Designing a minibinder against a HEPN domain-containing protein

An arginine projects from a helix of this HEPN domain-containing protein, with aromatic side chains and other positive charges nearby. A 65-residue minibinder is modelled against that surface. All structures here are computed, and every verdict on binding comes from calculated scores, with no measurement behind it.

Target sequence: MTFDWSEYLKLARELAGENGSSANEEARLRSSISRAYFAAYCVARKCLIDKGQGIPGGPKGHRYICNFLQESIFEEEKQAGEDLDRLRNRRNQADYDDFMRNLSAVVGDSLNRSVRVISWAQGSH

Starting binder: SMSIPELQAEKDKANKDVLAAMPETDLEPDEEANAHKGPNGLTLKQKMKKLRVATQKLSDAKKAA

Here is the predicted structure of the unmutated complex.
């Protein structure tokens, strides 16, 4: 059975405040951003692979997919690329930066962008 | 007019050019990754645009066939 990558969005919502956890609040919020990005990225990646796009493995895949979508002539695809790129940058901040401003607001925006990317990919046939 | 195999080869070449120009890490800012011109005088963004054009040409030819 293949893993349903959209399940990471469910986890991101829970980490953003839907259940109790022993991890501190900032750690949960940073993890929410990271999982929201990973859900959107993996769903978009599968969508493009299913359409026959040669996506690089490893670290190059992240920038490749964002830029590939951002350079689309189709506005819906371009918008998905913009959302995914913002998510990618925020994940990099959440995983590596000691300080993040407006963390709670950034989480909310990240969840919304993740929903939009996933909706685009799942509505794209 | 180009055949589907020729259009596929054009797309594959454009894709290789993008991959060769990409930084190995995702941590480099896009501004820095796109500031460099490769040996052929194209930036990463310009190479990605060529890939999108080749991708669309191939897609259009397959729909017409």
């Amino acid at each position: 059975m293949t893993f349903d990558w959209s399940e990471y969005l469910k986890l991101a919502r829970e980490l953003a405040g839907e259940n109790g956890s022993s991890a501190n609040e900032e750690a949960r919020l940073r993890s929410s951003i990271s999982r929201a990005y990973f859900a959107a990225y993996c769903v978009a990646r599968k969508c493009l692979i299913d359409k026959g796009q040669g996506i690089p493995g490893g670290p190059k895949g992240h920038r490749y997919i964002c830029n590939f979508l951002q350079e689309s002539i189709f506005e819906e695809e371009k918008q998905a690329g913009e959302d995914l790129d913002r998510l990618r940058n925020r994940r990099n901040q959440a995983d590596y930066d000691d300080f993040m401003r407006n963390l709670s607001a950034v989480v909310g925006d990240s969840l919304n962008r993740s929903v939009r990317v996933i909706s685009w990919a799942q509505g794209s046939h | 007019s180009m055949s589907i195999p020729e259009l596929q080869a054009e797309k594959d070449k454009a894709n290789k050019d993008v991959l060769a120009a990409m930084p190995e890490t995702d941590l480099e800012p896009d501004e820095e990754a796109n500031a460099h011109k490769g040996p052929n005088g194209l930036t990463l963004k310009q190479k990605m645009k060529k890939l999108r054009v080749a991708t669309q040409k191939l897609s259009d030819a397959k729909k017409a066939a």

The arginine is target R63, which meets the loop after the binder's first helix and the start of its second. The binder's first helix lies against target Y64, and its third against target F68 and E71. Substitutions are always in the binder, and each round is built on and compared with the best design so far.

Round 1. What happens with K11R/R52L? K11, in the first helix, hydrogen-bonds to target Q53. R52, in the third, packs against target F68, E71 and S72, hydrogen-bonds to S72 and the F68 backbone, and forms a salt bridge with E77.

Result: The variant is predicted to bind more weakly, and no reliable complex emerges. Leucine cannot make arginine's polar contacts, but either substitution could be responsible.

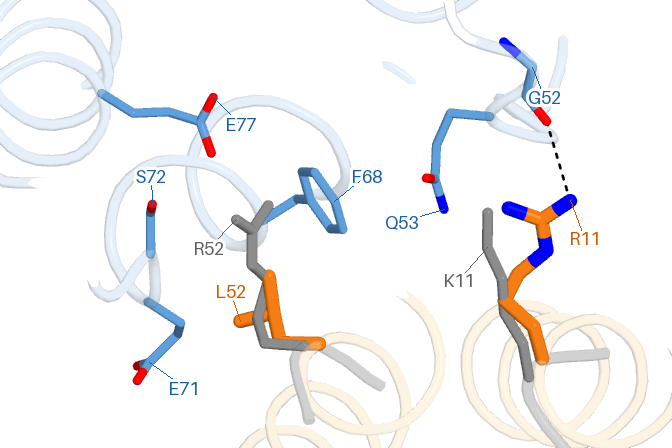
R52L and K11R near target Q53, F68, E71, S72 and E77, with old side chains gray, new ones orange and target residues blue. The close-ups each come from a single predicted structure, whose polar contacts are dashed; the discussion ignores those that don't recur across predictions.

Round 2. How does P23W fare, given that this loop proline rests against target R63?

Result: It is inferior by the score, with no dependable placement on the target. Proline's ring may hold the loop in shape, or tryptophan may be too bulky.

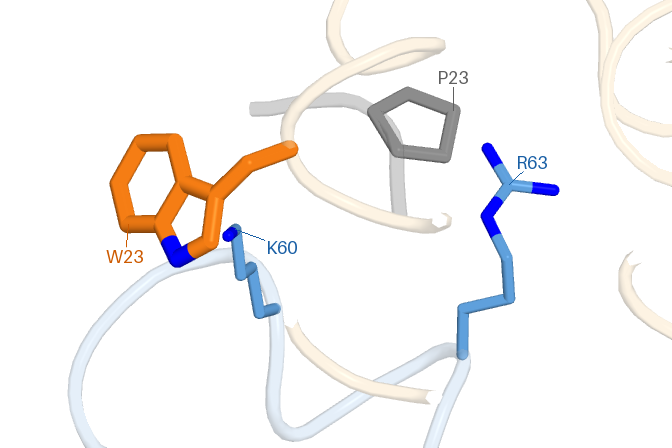
P23W laid onto the earlier design's pose, beside target K60 and R63.

Round 3. What follows from L19I/D26N/L44K/R52E? L19 packs against target P56 and Y64, and its backbone hydrogen-bonds to K60. Loop residue D26 lies against target H62, pairs with R88 and hydrogen-bonds to N92. L44 grazes target R63 and N67, and R52 pairs with target E77.

Result: By the model, binding is far less likely, and the pose is uncertain. Neutralizing D26 and putting a negative charge near target E71 and E77 are both plausible causes.

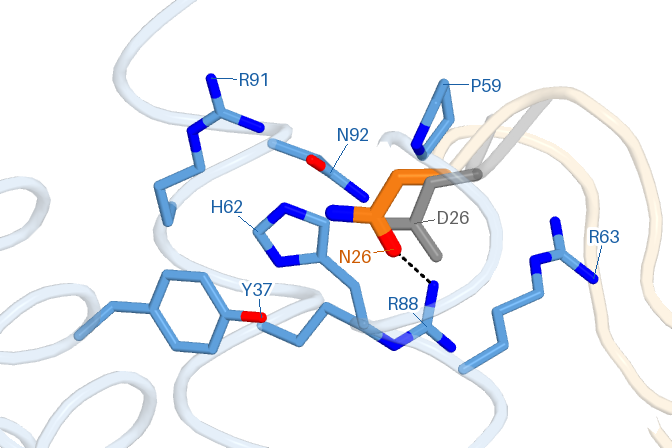
D26N among target H62, R63, R88 and N92.

Round 4. What about L27D/R52K? L27, in the loop, packs against target N92 and Y96, while R52 reaches target F68, E71, S72 and E77.

Result: Predicted binding is weaker, and the complex is not confidently modelled. Aspartate may suit the Y96 ring poorly, and lysine keeps arginine's charge with fewer hydrogen-bond donors. Their effects cannot be separated.

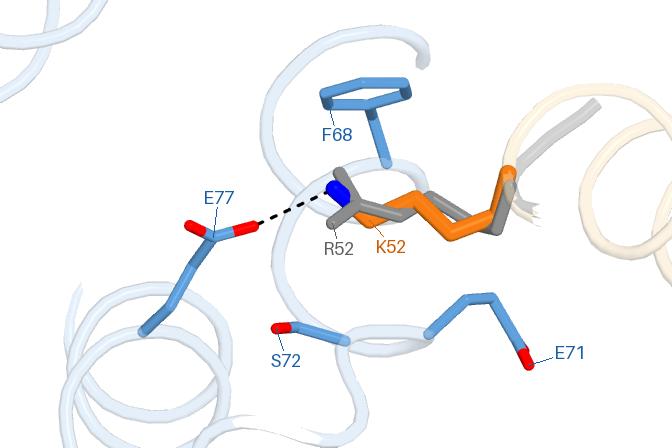
R52K beside target F68, E71, S72 and E77.

Round 5. How does E24L/E28S/A33G/L51V compare? E24 forms a salt bridge with target K60, the E28 backbone hydrogen-bonds to target R63, and A33 brushes that arginine. L51 packs against target Y64 and F68.

Result: It is far inferior by the score and finds no trustworthy pose. The lost charge pair, a helix loosened by glycine or valine's shorter reach could each contribute.

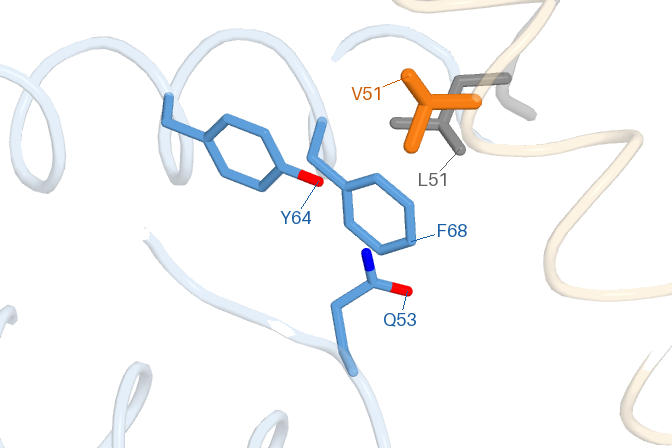
L51V near target Q53, Y64 and F68.

Round 6. What does R52I do alone, replacing the arginine that lies along target F68 and E71 and bonds to S72 and E77?

Result: Predicted binding is about the same, and the starting design stays. Isoleucine still packs against target F68 and E71, suggesting that nonpolar contact can stand in for the polar bonds. Binder A33 gains packing on target R63, while L27 and K45 lose theirs on target N92 and E71, respectively.

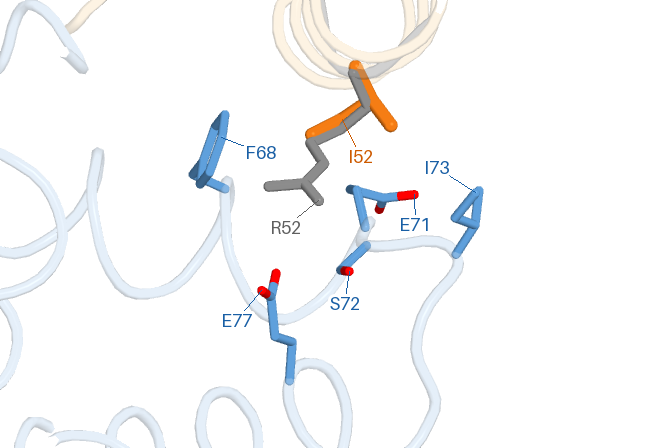
R52I beside target F68, E71, S72 and E77.

Round 7. And R52M, at the same position facing target F68, E71, S72 and E77?

Result: This variant is predicted to bind more tightly and becomes the best design so far. Methionine packs against target F68, E71 and S72, and binder T55 now meets F68, although K45 loses its packing on E71. A long, flexible chain probably follows this surface better than branched isoleucine does.

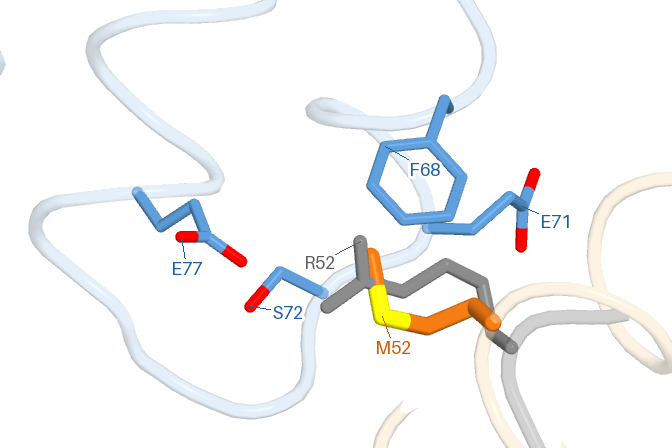
R52M beside target F68, E71, S72 and E77.

Round 8. What comes of P23I/E28Y/D30G/A33L? P23, the E28 backbone and, faintly, A33 all meet target R63. D30, in the second helix, forms salt bridges with target R63 and R88, though it sits near the like-charged D85.

Result: The model makes binding far less likely. Y28, G30 and L33 have no lasting target contact, and I23 only skims target K60. The loop's bonds rearrange, with binder D26 pairing with K60 in place of E24. Losing D30's charge may have unmoored this segment, but it is not tested alone.

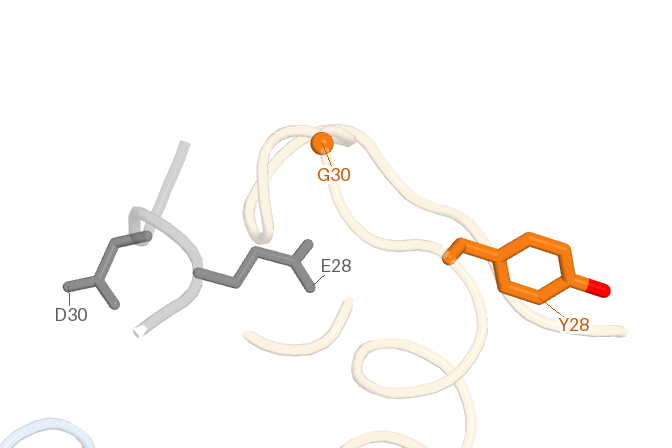
D30G and E28Y, with the old binder laid onto the new pose and no target residue close enough to draw.

Round 9. Where does V18L/M22E/P23N/D26A lead? V18 packs against target Y64, M22 against K60, R63 and Y64, and P23 beside R63. D26 bonds to target R88 and N92.

Result: Much weaker binding is predicted, without a credible pose. Glutamate puts a charge in a packing position and alanine removes a salt bridge, either of which might be costly.

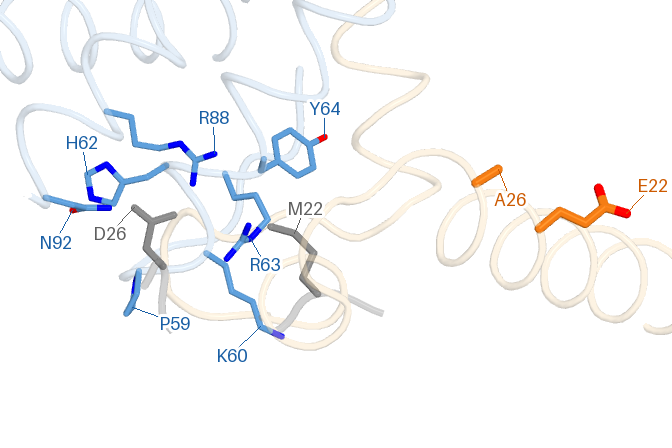
D26A and M22E laid onto the earlier design's pose, near target K60, R63, Y64, R88 and N92.

Round 10. What is the effect of N15M/P29D/K49A/T55D? N15 lies against target Y64 and hydrogen-bonds to it and to the G54 backbone. P29 and K49 only graze target R63 and E71, respectively, and T55 packs against target F68.

Result: The design is far inferior by the score, and its placement is unresolved. Likely suspects are the loss of N15's amide and the new charge beside the F68 ring.

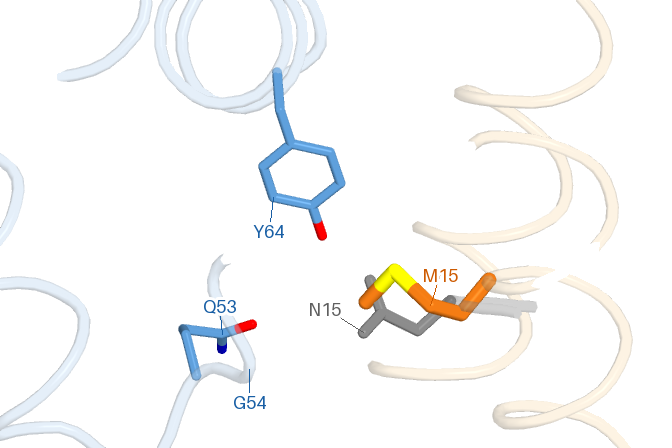
N15M near target Q53, G54 and Y64.

Round 11. Does K49H matter, at a third-helix position that just reaches target E71?

Result: Predicted binding is essentially unchanged, so the substitution is not kept. Histidine gains a hydrogen bond to target E71, but an exposed bond may be worth little when water competes for it.

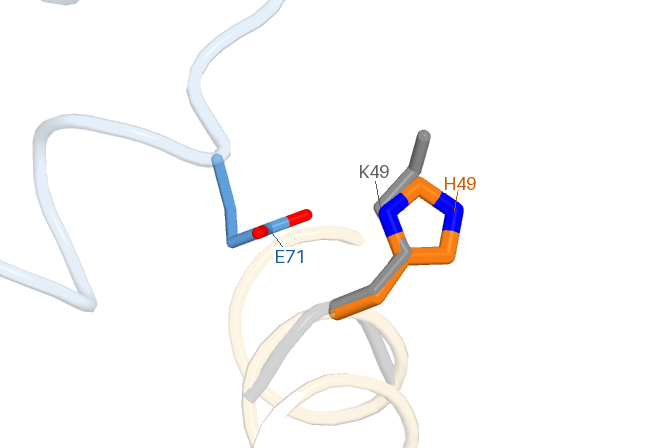
K49H beside target E71.

Round 12. How about E24L/D26S/L51I/Q56S? E24 and D26 pair with target K60 and R88, respectively. L51 packs against target Y64 and F68, and Q56 against F74.

Result: By the model, it is much less likely to bind, and no firm pose is found. Removing two acids that face a positive surface is a plausible cause, though the helix substitutions may share the blame.

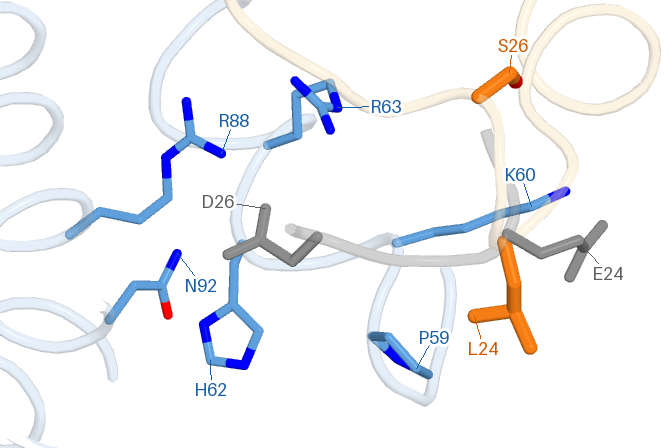
D26S and E24L laid onto the earlier design's pose, near target K60, H62, R88 and N92.

Round 13. What does D26N do by itself, where aspartate contacts target H62, R88 and N92?

Result: It is predicted to bind far more weakly. Asparagine still packs against target H62 and hydrogen-bonds to R88, but the salt bridge and the bond to N92 are gone. Since the two side chains are nearly the same shape, the negative charge appears to be what counts.

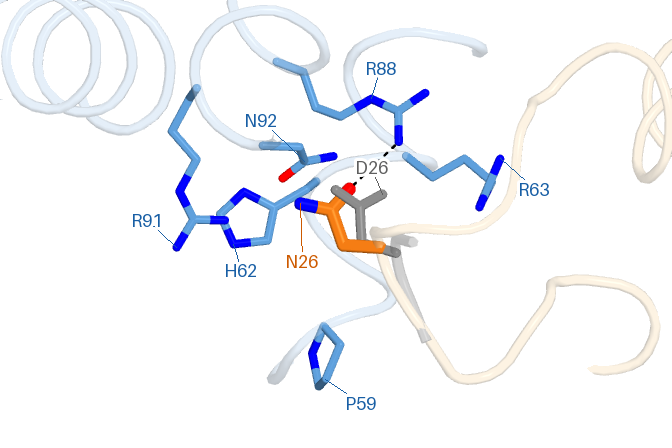
D26N among target H62, R63, R88 and N92.

Round 14. What happens when K45Y replaces the third-helix lysine that pairs with target E71?

Result: The score is far inferior, and the model cannot place the binder with confidence. Tyrosine cannot form the salt bridge, and its ring may also crowd the site.

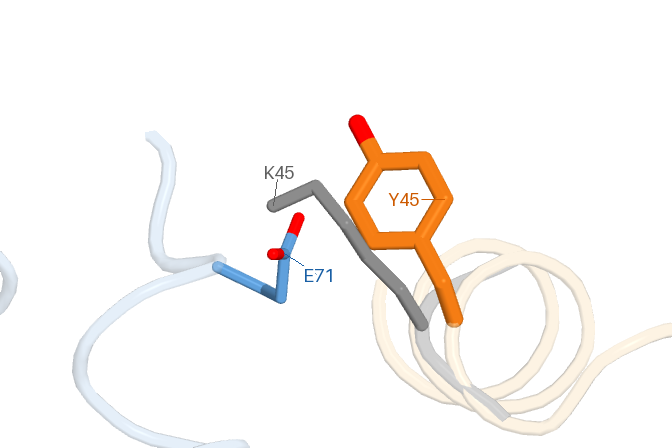
K45Y beside target E71.

Round 15. How does K16E/H36R/K49A/M52R perform? K16 and H36 have no consistent target contact, K49 grazes target E71, and M52 packs against target F68, E71 and S72.

Result: Tighter binding is predicted, and all four substitutions are carried forward. R52 regains its hydrogen bonds and its salt bridge with target E77. Binder E24 packs against target K60, A33 against R63, and N34 hydrogen-bonds to N67, while T55 leaves F68. E16 and R36 stay off the target, and A49 hardly touches it. Methionine alone outscored arginine earlier, so the other substitutions probably contribute, in a way the contacts do not settle.

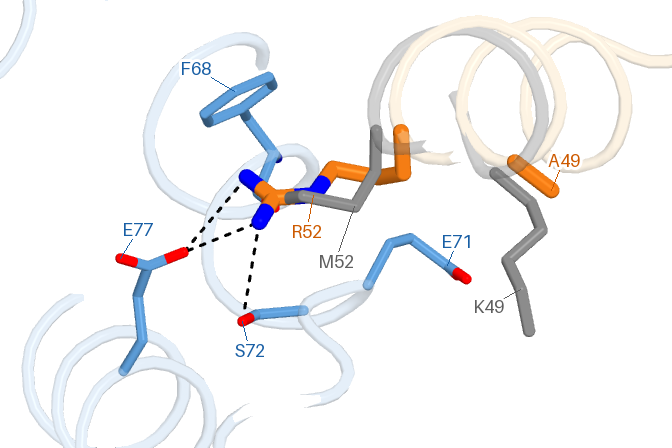
M52R and K49A near target F68, E71, S72 and E77.

Round 16. What does P23S do, now that the proline only brushes target K60 and R63?

Result: Binding is far less likely by the model, with no convincing pose. Small serine and large tryptophan both fare badly here, which suggests that proline's role is to constrain the loop backbone.

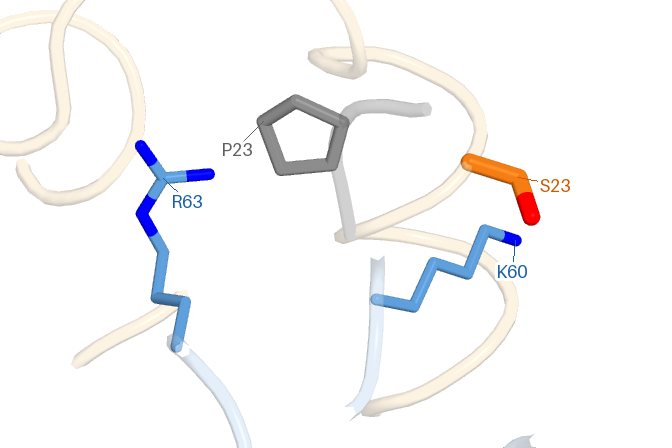
P23S laid onto the earlier design's pose, beside target K60 and R63.

Round 17. What about K11Q/T25M? K11 hydrogen-bonds to target Q53, and the backbone of loop residue T25 bonds to target R63.

Result: The pair is predicted to bind much more weakly. Q11 keeps the bond to Q53, whereas M25 loses the backbone bond and scarcely reaches R63. That points toward a disturbed loop, although neither substitution is tested alone.

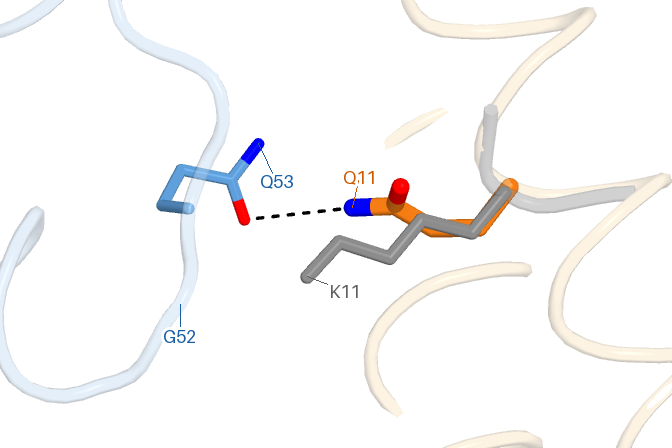
K11Q near target G52 and Q53.

Round 18. How does E28V/K47N turn out? E28 hydrogen-bonds to target R63 through its backbone, and K47, in the third helix, makes no regular target contact.

Result: It is superior by the score, and both substitutions are kept. V28 preserves the backbone bond and N47 stays off the target. The binder's D26 backbone gains a bond to target R63, while E24 loses its packing on K60 but keeps the salt bridge. Branched valine may steady the loop, though the credit cannot be divided.

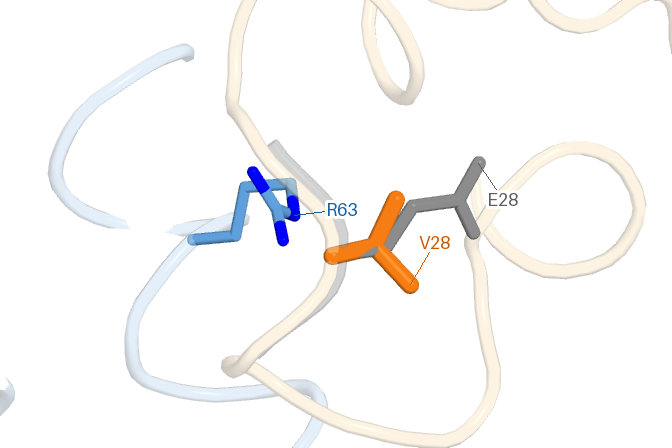
E28V beside target R63.

This is the best design overall. It differs from the start by K16E/E28V/H36R/K47N/K49A and is predicted to bind far more tightly, with a confidently modelled interface.

Final binder: SMSIPELQAEKDKANEDVLAAMPETDLVPDEEANARKGPNGLTLKQNMAKLRVATQKLSDAKKAA

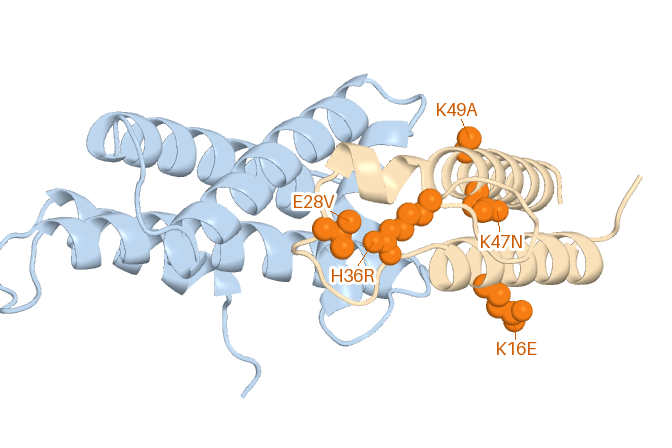
The whole final complex, with the target pale blue, the binder pale orange and side chains that differ from the start as orange spheres.

The predictions favor a binder that meets target K60, R63 and R88 with acids and offers R63 backbone hydrogen bonds. The case is clearest for aspartate at binder position 26, while E24 and D30 were changed only alongside other residues. Proline is favored at 23, and position 28 can be valine, since its bond comes from the backbone.

Against target Y64 and F68, the best model keeps nonpolar side chains at binder positions 18, 19, 22, 48 and 51, along with the hydrogen bonds of N15, though none was varied alone. Lysine at 45 is favored opposite target E71. Position 52 takes arginine or methionine and tolerates isoleucine. The predictions argue against neutralizing D26, replacing P23 or putting tyrosine at 45, and give no reason to expect that an extra hydrogen bond at 49 will help.